The binder, a nanobody, covers a surface of helices, strands and adjoining loops on a colicin D domain-containing protein from Haloferacaceae.

Target sequence: MGDRHRNSGASTPEKFKHASDFGVSGSWNKENKQKFKRALIDHITDSDTIVIDGTYHNKPVIHLFNTVTNNNVITSQSGEFISGWALSEDQKKHITTTGDL

Starting nanobody: EVQLVESGGGLVQAGGSLRLSCAASGSTFGLNLGRWYRQAPGKQRELVASIDRTGGTKYVDSVKGRFTISRDNAENTLYLQMNSLKPEDTAVYYCWDLGVDFDHLGYWGQGTQVTVSS

All structures and binding effects here are computed rather than measured. Numbering is sequential along each chain, not by an antibody scheme, and residues are the binder's unless assigned to the target. Each variant is built on and compared with the current lead, initially the starting nanobody.

## Variant 1

H104 in CDR3 rests against target loop residues G79 and E80. Does H104N strengthen binding?

Prediction: No, modelled binding gets weaker. Asparagine only grazes target S78, G79 and E80, suggesting that it covers this loop less well than the histidine ring.

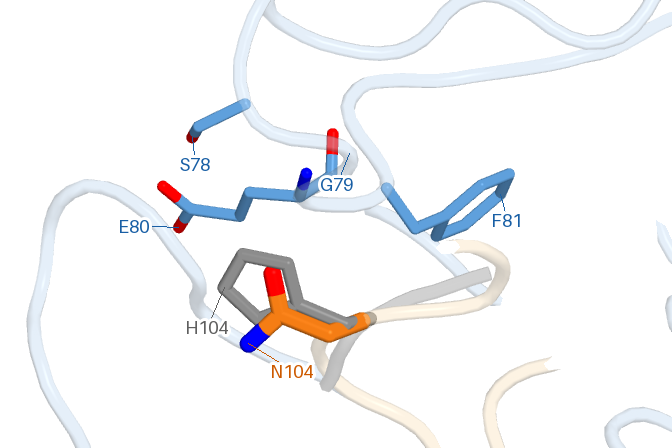
H104N beside target S78, G79, E80 and F81, with the old side chain gray, the new one orange and target residues blue. Only one of the repeated predictions is pictured each time, with dashes for its possible hydrogen bonds; the discussion ignores those that don't recur across predictions.

## Variant 2

R35 in CDR1 hydrogen-bonds to the backbone of target T45, while V100 in CDR3 has no steady partner. Do R35S and V100I make the nanobody bind better?

Prediction: No, it is expected to bind far worse. The complex cannot be placed reliably. Serine may be too short to replace arginine's bond, though neither change is tested alone.

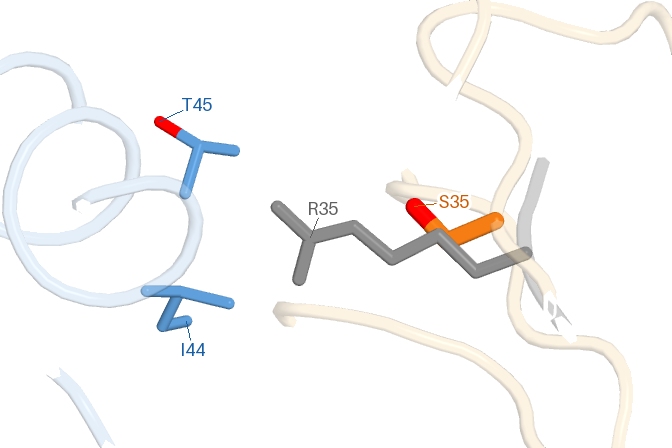
R35S near target I44 and T45.

## Variant 3

In CDR3, L98 touches target I41, and H104 touches target G79 and E80. How do L98Y and H104Q look for binding?

Prediction: Promising: computed binding improves, and this becomes the current lead. Y98 spans target helix residues I41 and T45, while Q104 only skims the loop. D101 gains a salt bridge to target K37, and F102 reaches target W28 and F36. Broader helix coverage may help, but the credit cannot be divided.

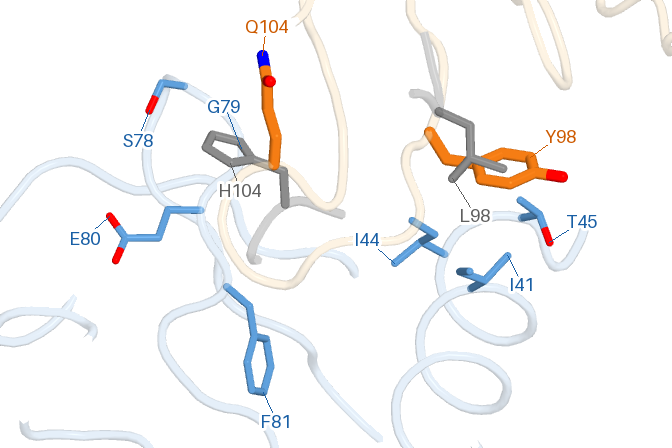
L98Y and H104Q with target I41, T45, G79 and E80.

## Variant 4

G106 in CDR3 lightly brushes target S78 and G79. Does G106A strengthen binding?

Prediction: Yes, predicted binding strengthens, and A106 joins the current lead. Its backbone hydrogen-bonds to that of target G79, and Q104 bonds to the backbone of target S78. Being less flexible than glycine, alanine may steady this pairing.

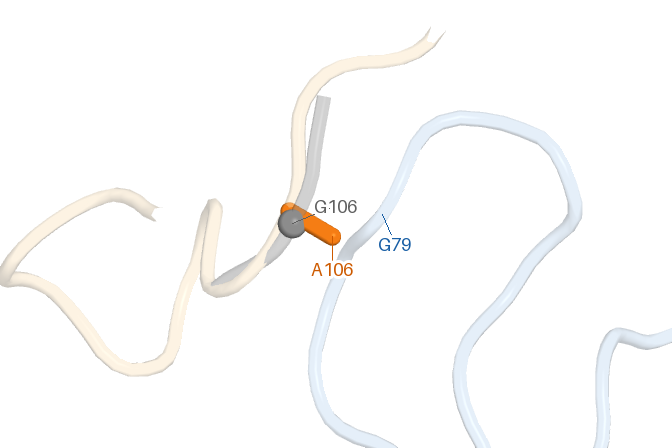
G106A beside target G79.

## Variant 5

In CDR3, D101 now only grazes target K37, while L105 contacts target L40 and F81 and pairs backbones with target G79. Do D101S and L105Y improve binding?

Prediction: No, modelled binding is far worse. S101 has no steady partner. Y105 adds target A10, K37 and I41, but F102 loses target W28, F36 and K37, so the larger ring may displace its neighbour.

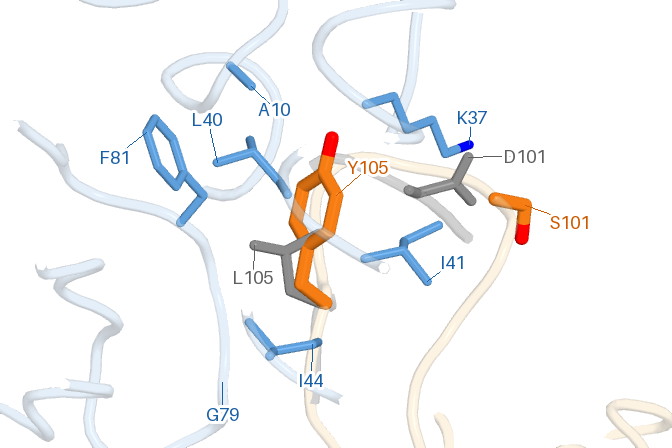
D101S and L105Y with target K37, L40, I41 and F81.

## Variant 6

R35 bonds to the backbone of target I44 and T45, and D103 in CDR3 lies near the like charge of target E80. How do R35Q and D103E look?

Prediction: Poor; computed binding deteriorates. Q35 loses steady contact, and E103 merely brushes target M1, G79 and E80. Losing arginine's hold on the helix is a plausible cause.

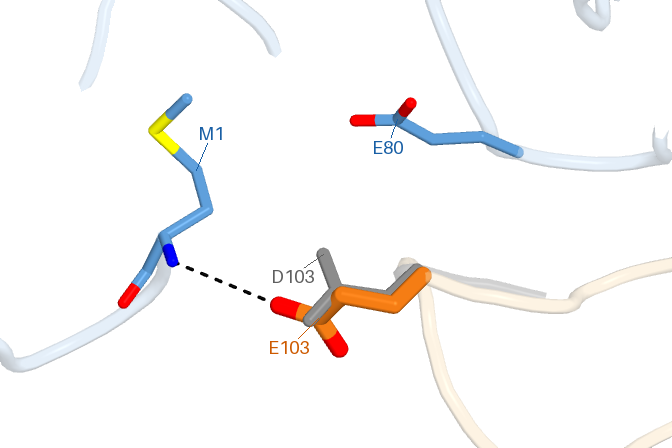
D103E near target M1 and E80.

## Variant 7

F102 in CDR3 contacts target W28, F36, K37, L40 and F81, while A106 pairs backbones with target G79. Do F102G and A106Y strengthen binding?

Prediction: Yes, binding is expected to strengthen, and both enter the current lead. Y106 lies against target I44, L64, T75 and G79, hydrogen-bonding to that threonine. G102 makes a backbone hydrogen bond with target K37, and D103 gains a bond to target S11 and a salt bridge to target K15. Tyrosine may fill a largely nonpolar patch while glycine lets CDR3 resettle, though neither effect is isolated.

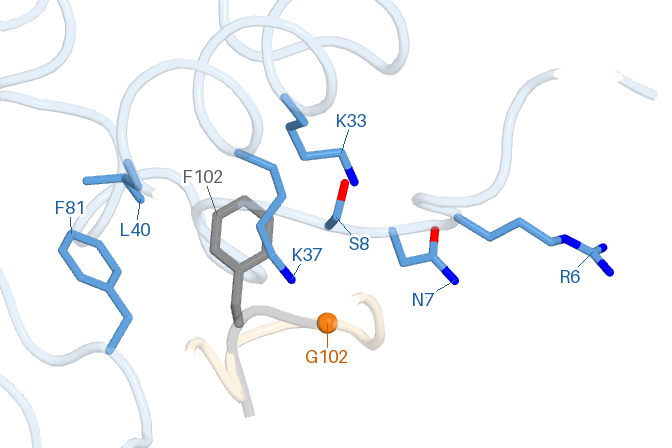
F102G with target K33, K37, L40 and F81.

## Variant 8

L33 in CDR1 leans on target T45. Does L33H make the nanobody bind better?

Prediction: No, it binds worse in the model. H33 still touches target T45, but Y98 no longer does. The polar ring may disturb how the two share that threonine.

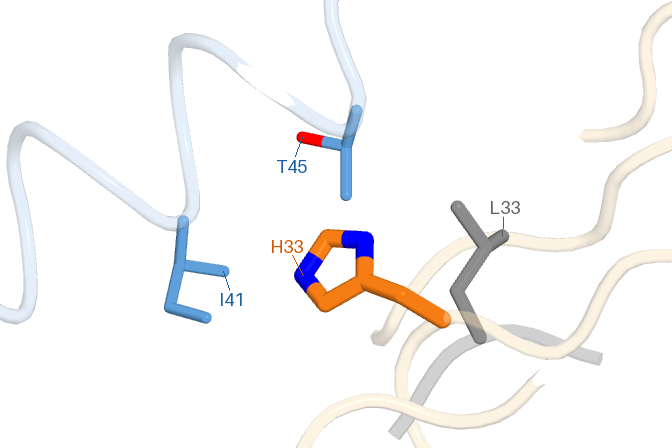
L33H near target I41 and T45.

## Variant 9

R35 holds the backbone of target I44 and T45, while D103 bonds to target A10, S11, K15 and F81. How do R35L and D103Y look?

Prediction: Very poor; predicted binding deteriorates sharply. L35 has no steady contact. Y103 meets target K15, F36, L40 and F81 but retains only the backbone bond to the last. The added nonpolar contact apparently cannot repay the polar bonds lost at both positions.

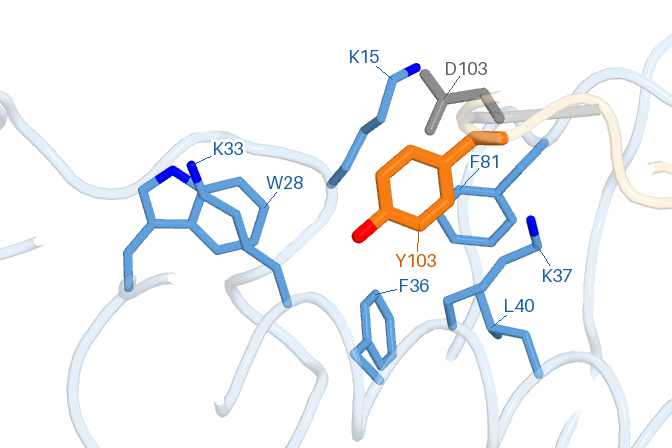
D103Y among target K15, F36, L40 and F81.

## Variant 10

L105 touches target K37, L40 and F81, and Y106 touches target I44, L64, T75 and G79. Do L105V and Y106H strengthen binding?

Prediction: No, computed binding stays about the same, and the current lead stands. V105 keeps target K37 and F81, while H106 trades target I44 for I62 and still hydrogen-bonds to target T75. A smaller aliphatic residue and a polar ring seem to preserve the essential chemistry.

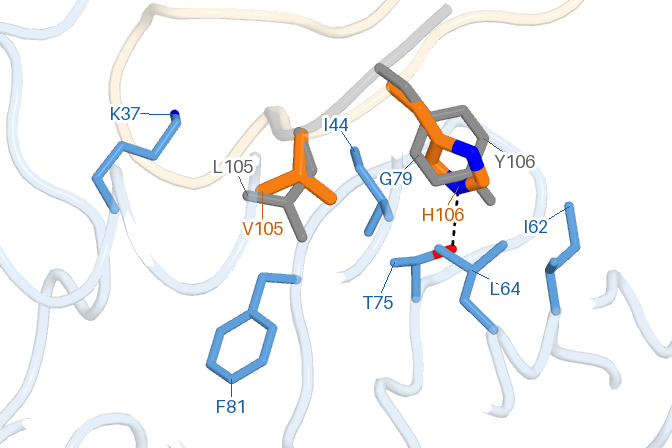
L105V and Y106H with target K37, I62, T75 and F81.

## Variant 11

L105 sits against target K37, L40 and F81, and Y106 bonds to target T75. Do L105I and Y106D improve binding?

Prediction: No, modelled binding is far worse. I105 shifts toward target I44 and T75, while D106 loses target L64 and T75. Putting a charge beside target I44 in place of a ring is probably costly, though isoleucine may contribute.

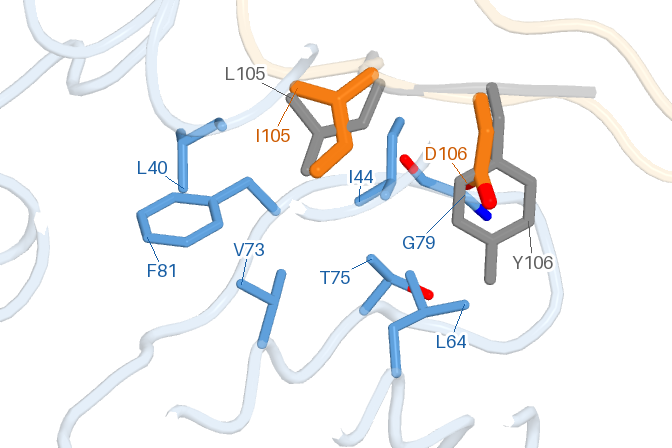
L105I and Y106D with target I44, L64, T75 and F81.

## Variant 12

G99 in CDR3 skims target K37 and I41, and D103 bonds to target A10, S11, K15 and F81. How do G99V and D103E look?

Prediction: Unremarkable, with expected binding essentially unchanged, so neither is kept. V99 remains peripheral. E103 gives up aspartate's bonds, touches target G9 and approaches the like charge of target E80. Q104 gains contact with target G79 and E80, but the contacts do not clearly explain this tolerance.

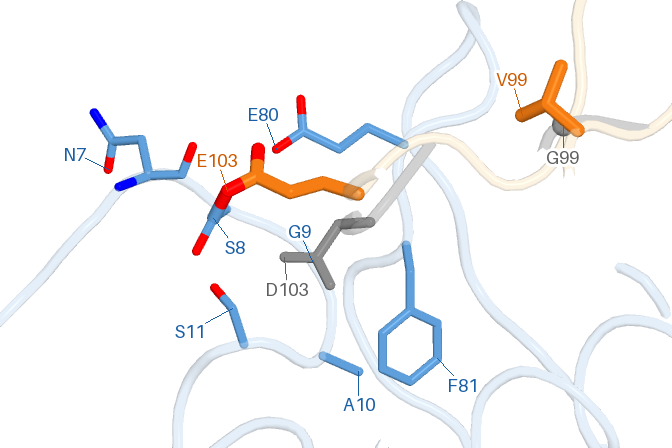
G99V and D103E with target G9, S11 and E80.

## Variant 13

R35 bonds to the target backbone at I44 and T45, as Q104 does at target S78. Do R35F and Q104Y strengthen binding?

Prediction: No, predicted binding gets much weaker. F35 touches target T45 and Y104 covers target S78 to E80, but those hydrogen bonds disappear, and D103 fits less closely against target K15. Rings seem poor substitutes for bonds to exposed backbone.

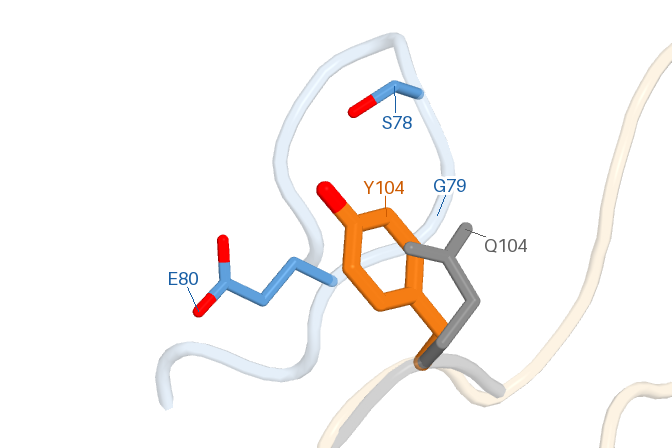
Q104Y beside target S78, G79 and E80.

## Variant 14

G102 has a backbone bond with target K37, and Y106 lies among target I44, L64 and T75. Do G102T and Y106W make the nanobody bind better?

Prediction: No, it is expected to bind far worse. W106 keeps tyrosine's contacts and adds target I62, which W108 loses. T102 only grazes target K37, and D103 loses its salt bridge. Extra bulk at either position may unsettle its neighbours.

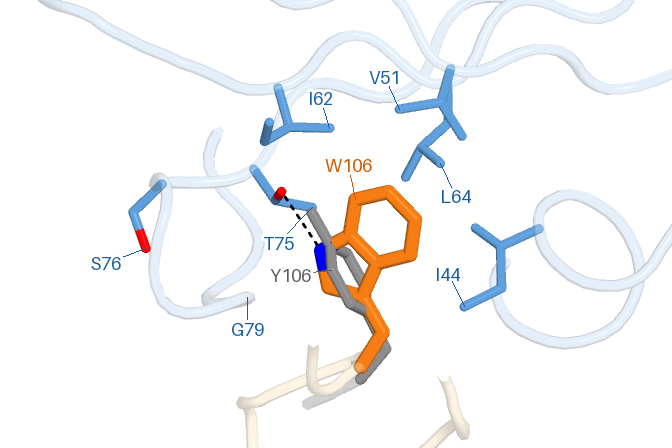
Y106W among target I44, I62, L64 and T75.

## Variant 15

L105 and Y106 cover nonpolar target residues L40, F81, I44 and L64. How do L105W and Y106D look?

Prediction: Very poor; computed binding falls steeply. No dependable arrangement emerges, so crowding by tryptophan and burial of aspartate's charge are only possible explanations.

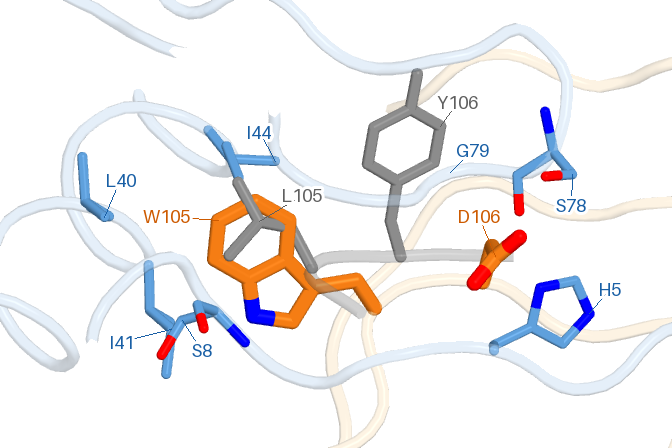
L105W and Y106D with target L40, I41, I44 and G79.

## Variant 16

L105 nestles against target K37, L40 and F81. Does L105S alone strengthen binding?

Prediction: No, modelled binding gets far weaker, and the nanobody's placement becomes uncertain. Small, polar serine probably cannot replace leucine as a hydrophobic anchor.

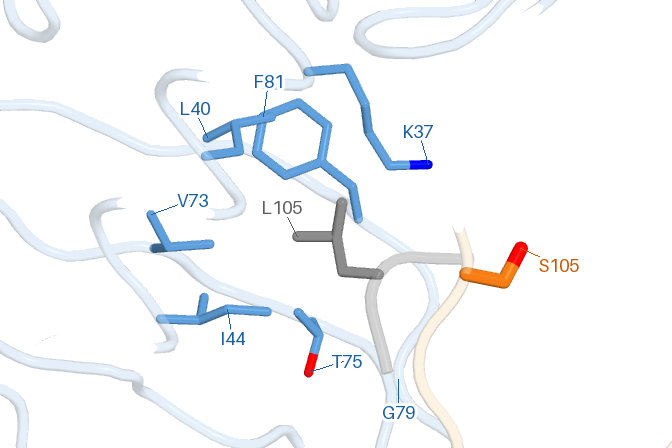
L105S laid onto the earlier design's pose, near target K37, L40 and F81.

## Variant 17

Y98 spans target I41 and T45, and Y106 contacts target I44, L64, T75 and G79. Do Y98D and Y106T improve binding?

Prediction: No, predicted binding is worse. D98 retains only target T45, T106 has just a backbone bond with target G79, and D103 loses a bond to target S11. Removing both rings likely leaves nonpolar surface uncovered.

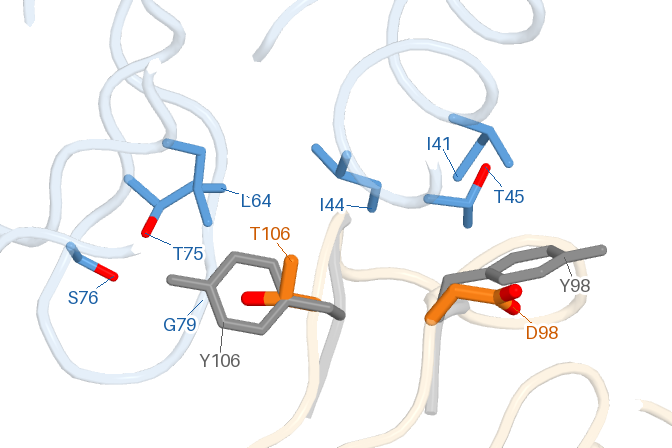
Y98D and Y106T with target I41, T45, L64 and T75.

## Variant 18

L33 and R35 both touch target T45, with arginine bonding to the backbone there and at target I44. How do L33Y and R35P look?

Prediction: Very poor; computed binding deteriorates greatly. Y33 gains a bond to the backbone of target T45, but Y98 loses that residue and P35 has no steady partner. Proline cannot donate arginine's hydrogen bonds and may also distort the binder's backbone.

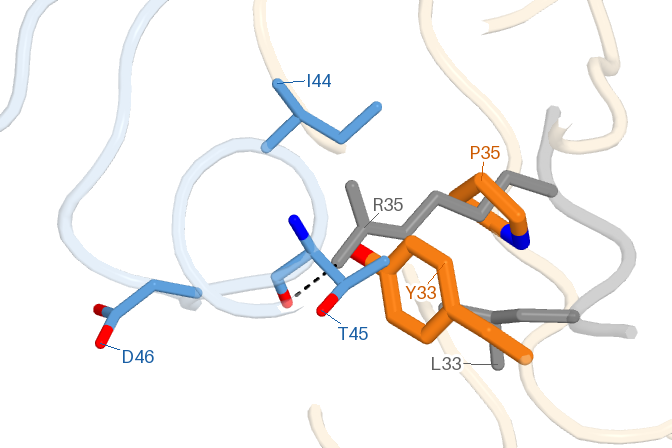
L33Y and R35P near target I44, T45 and D46.

## What the predictions favor

The best design is variant 7, carrying L98Y, F102G, H104Q and G106Y. It is predicted to bind far better than the start, with a confidently modelled interface.

Final sequence: EVQLVESGGGLVQAGGSLRLSCAASGSTFGLNLGRWYRQAPGKQRELVASIDRTGGTKYVDSVKGRFTISRDNAENTLYLQMNSLKPEDTAVYYCWDYGVDGDQLYYWGQGTQVTVSS

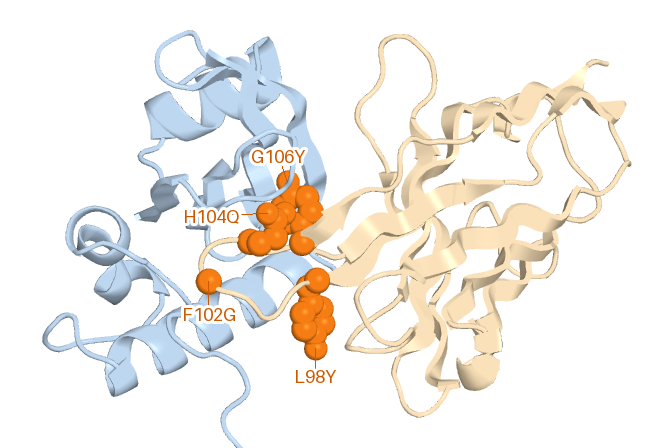
The final complex, with the target pale blue, the binder pale orange and side chains that differ from the start as orange spheres.

The predictions favor an aliphatic residue at 105 against target L40 and F81, beside a hydrogen-bonding ring at 106 that reaches target L64 and T75. Leucine with tyrosine serves, and valine with histidine does about as well. Around target I41 to T45 they favor L33, R35 and Y98. Every variant replacing R35 fares worse, although each carries a second change.

Glycine at 102 accompanies D103's bonds to target S11 and K15, but glutamate at 103 is tolerated alongside G99V. Framework residues Y37, Q39, R45 and W108, never varied, supply aromatic and polar partners for target V51, D53 and I62.

The predictions argue against serine at 105 and histidine at 33. With the caution due to paired changes, they also discourage large rings at 105, aspartate at 106, added bulk at 102 and 106 together, and giving up arginine's backbone bonds at 35.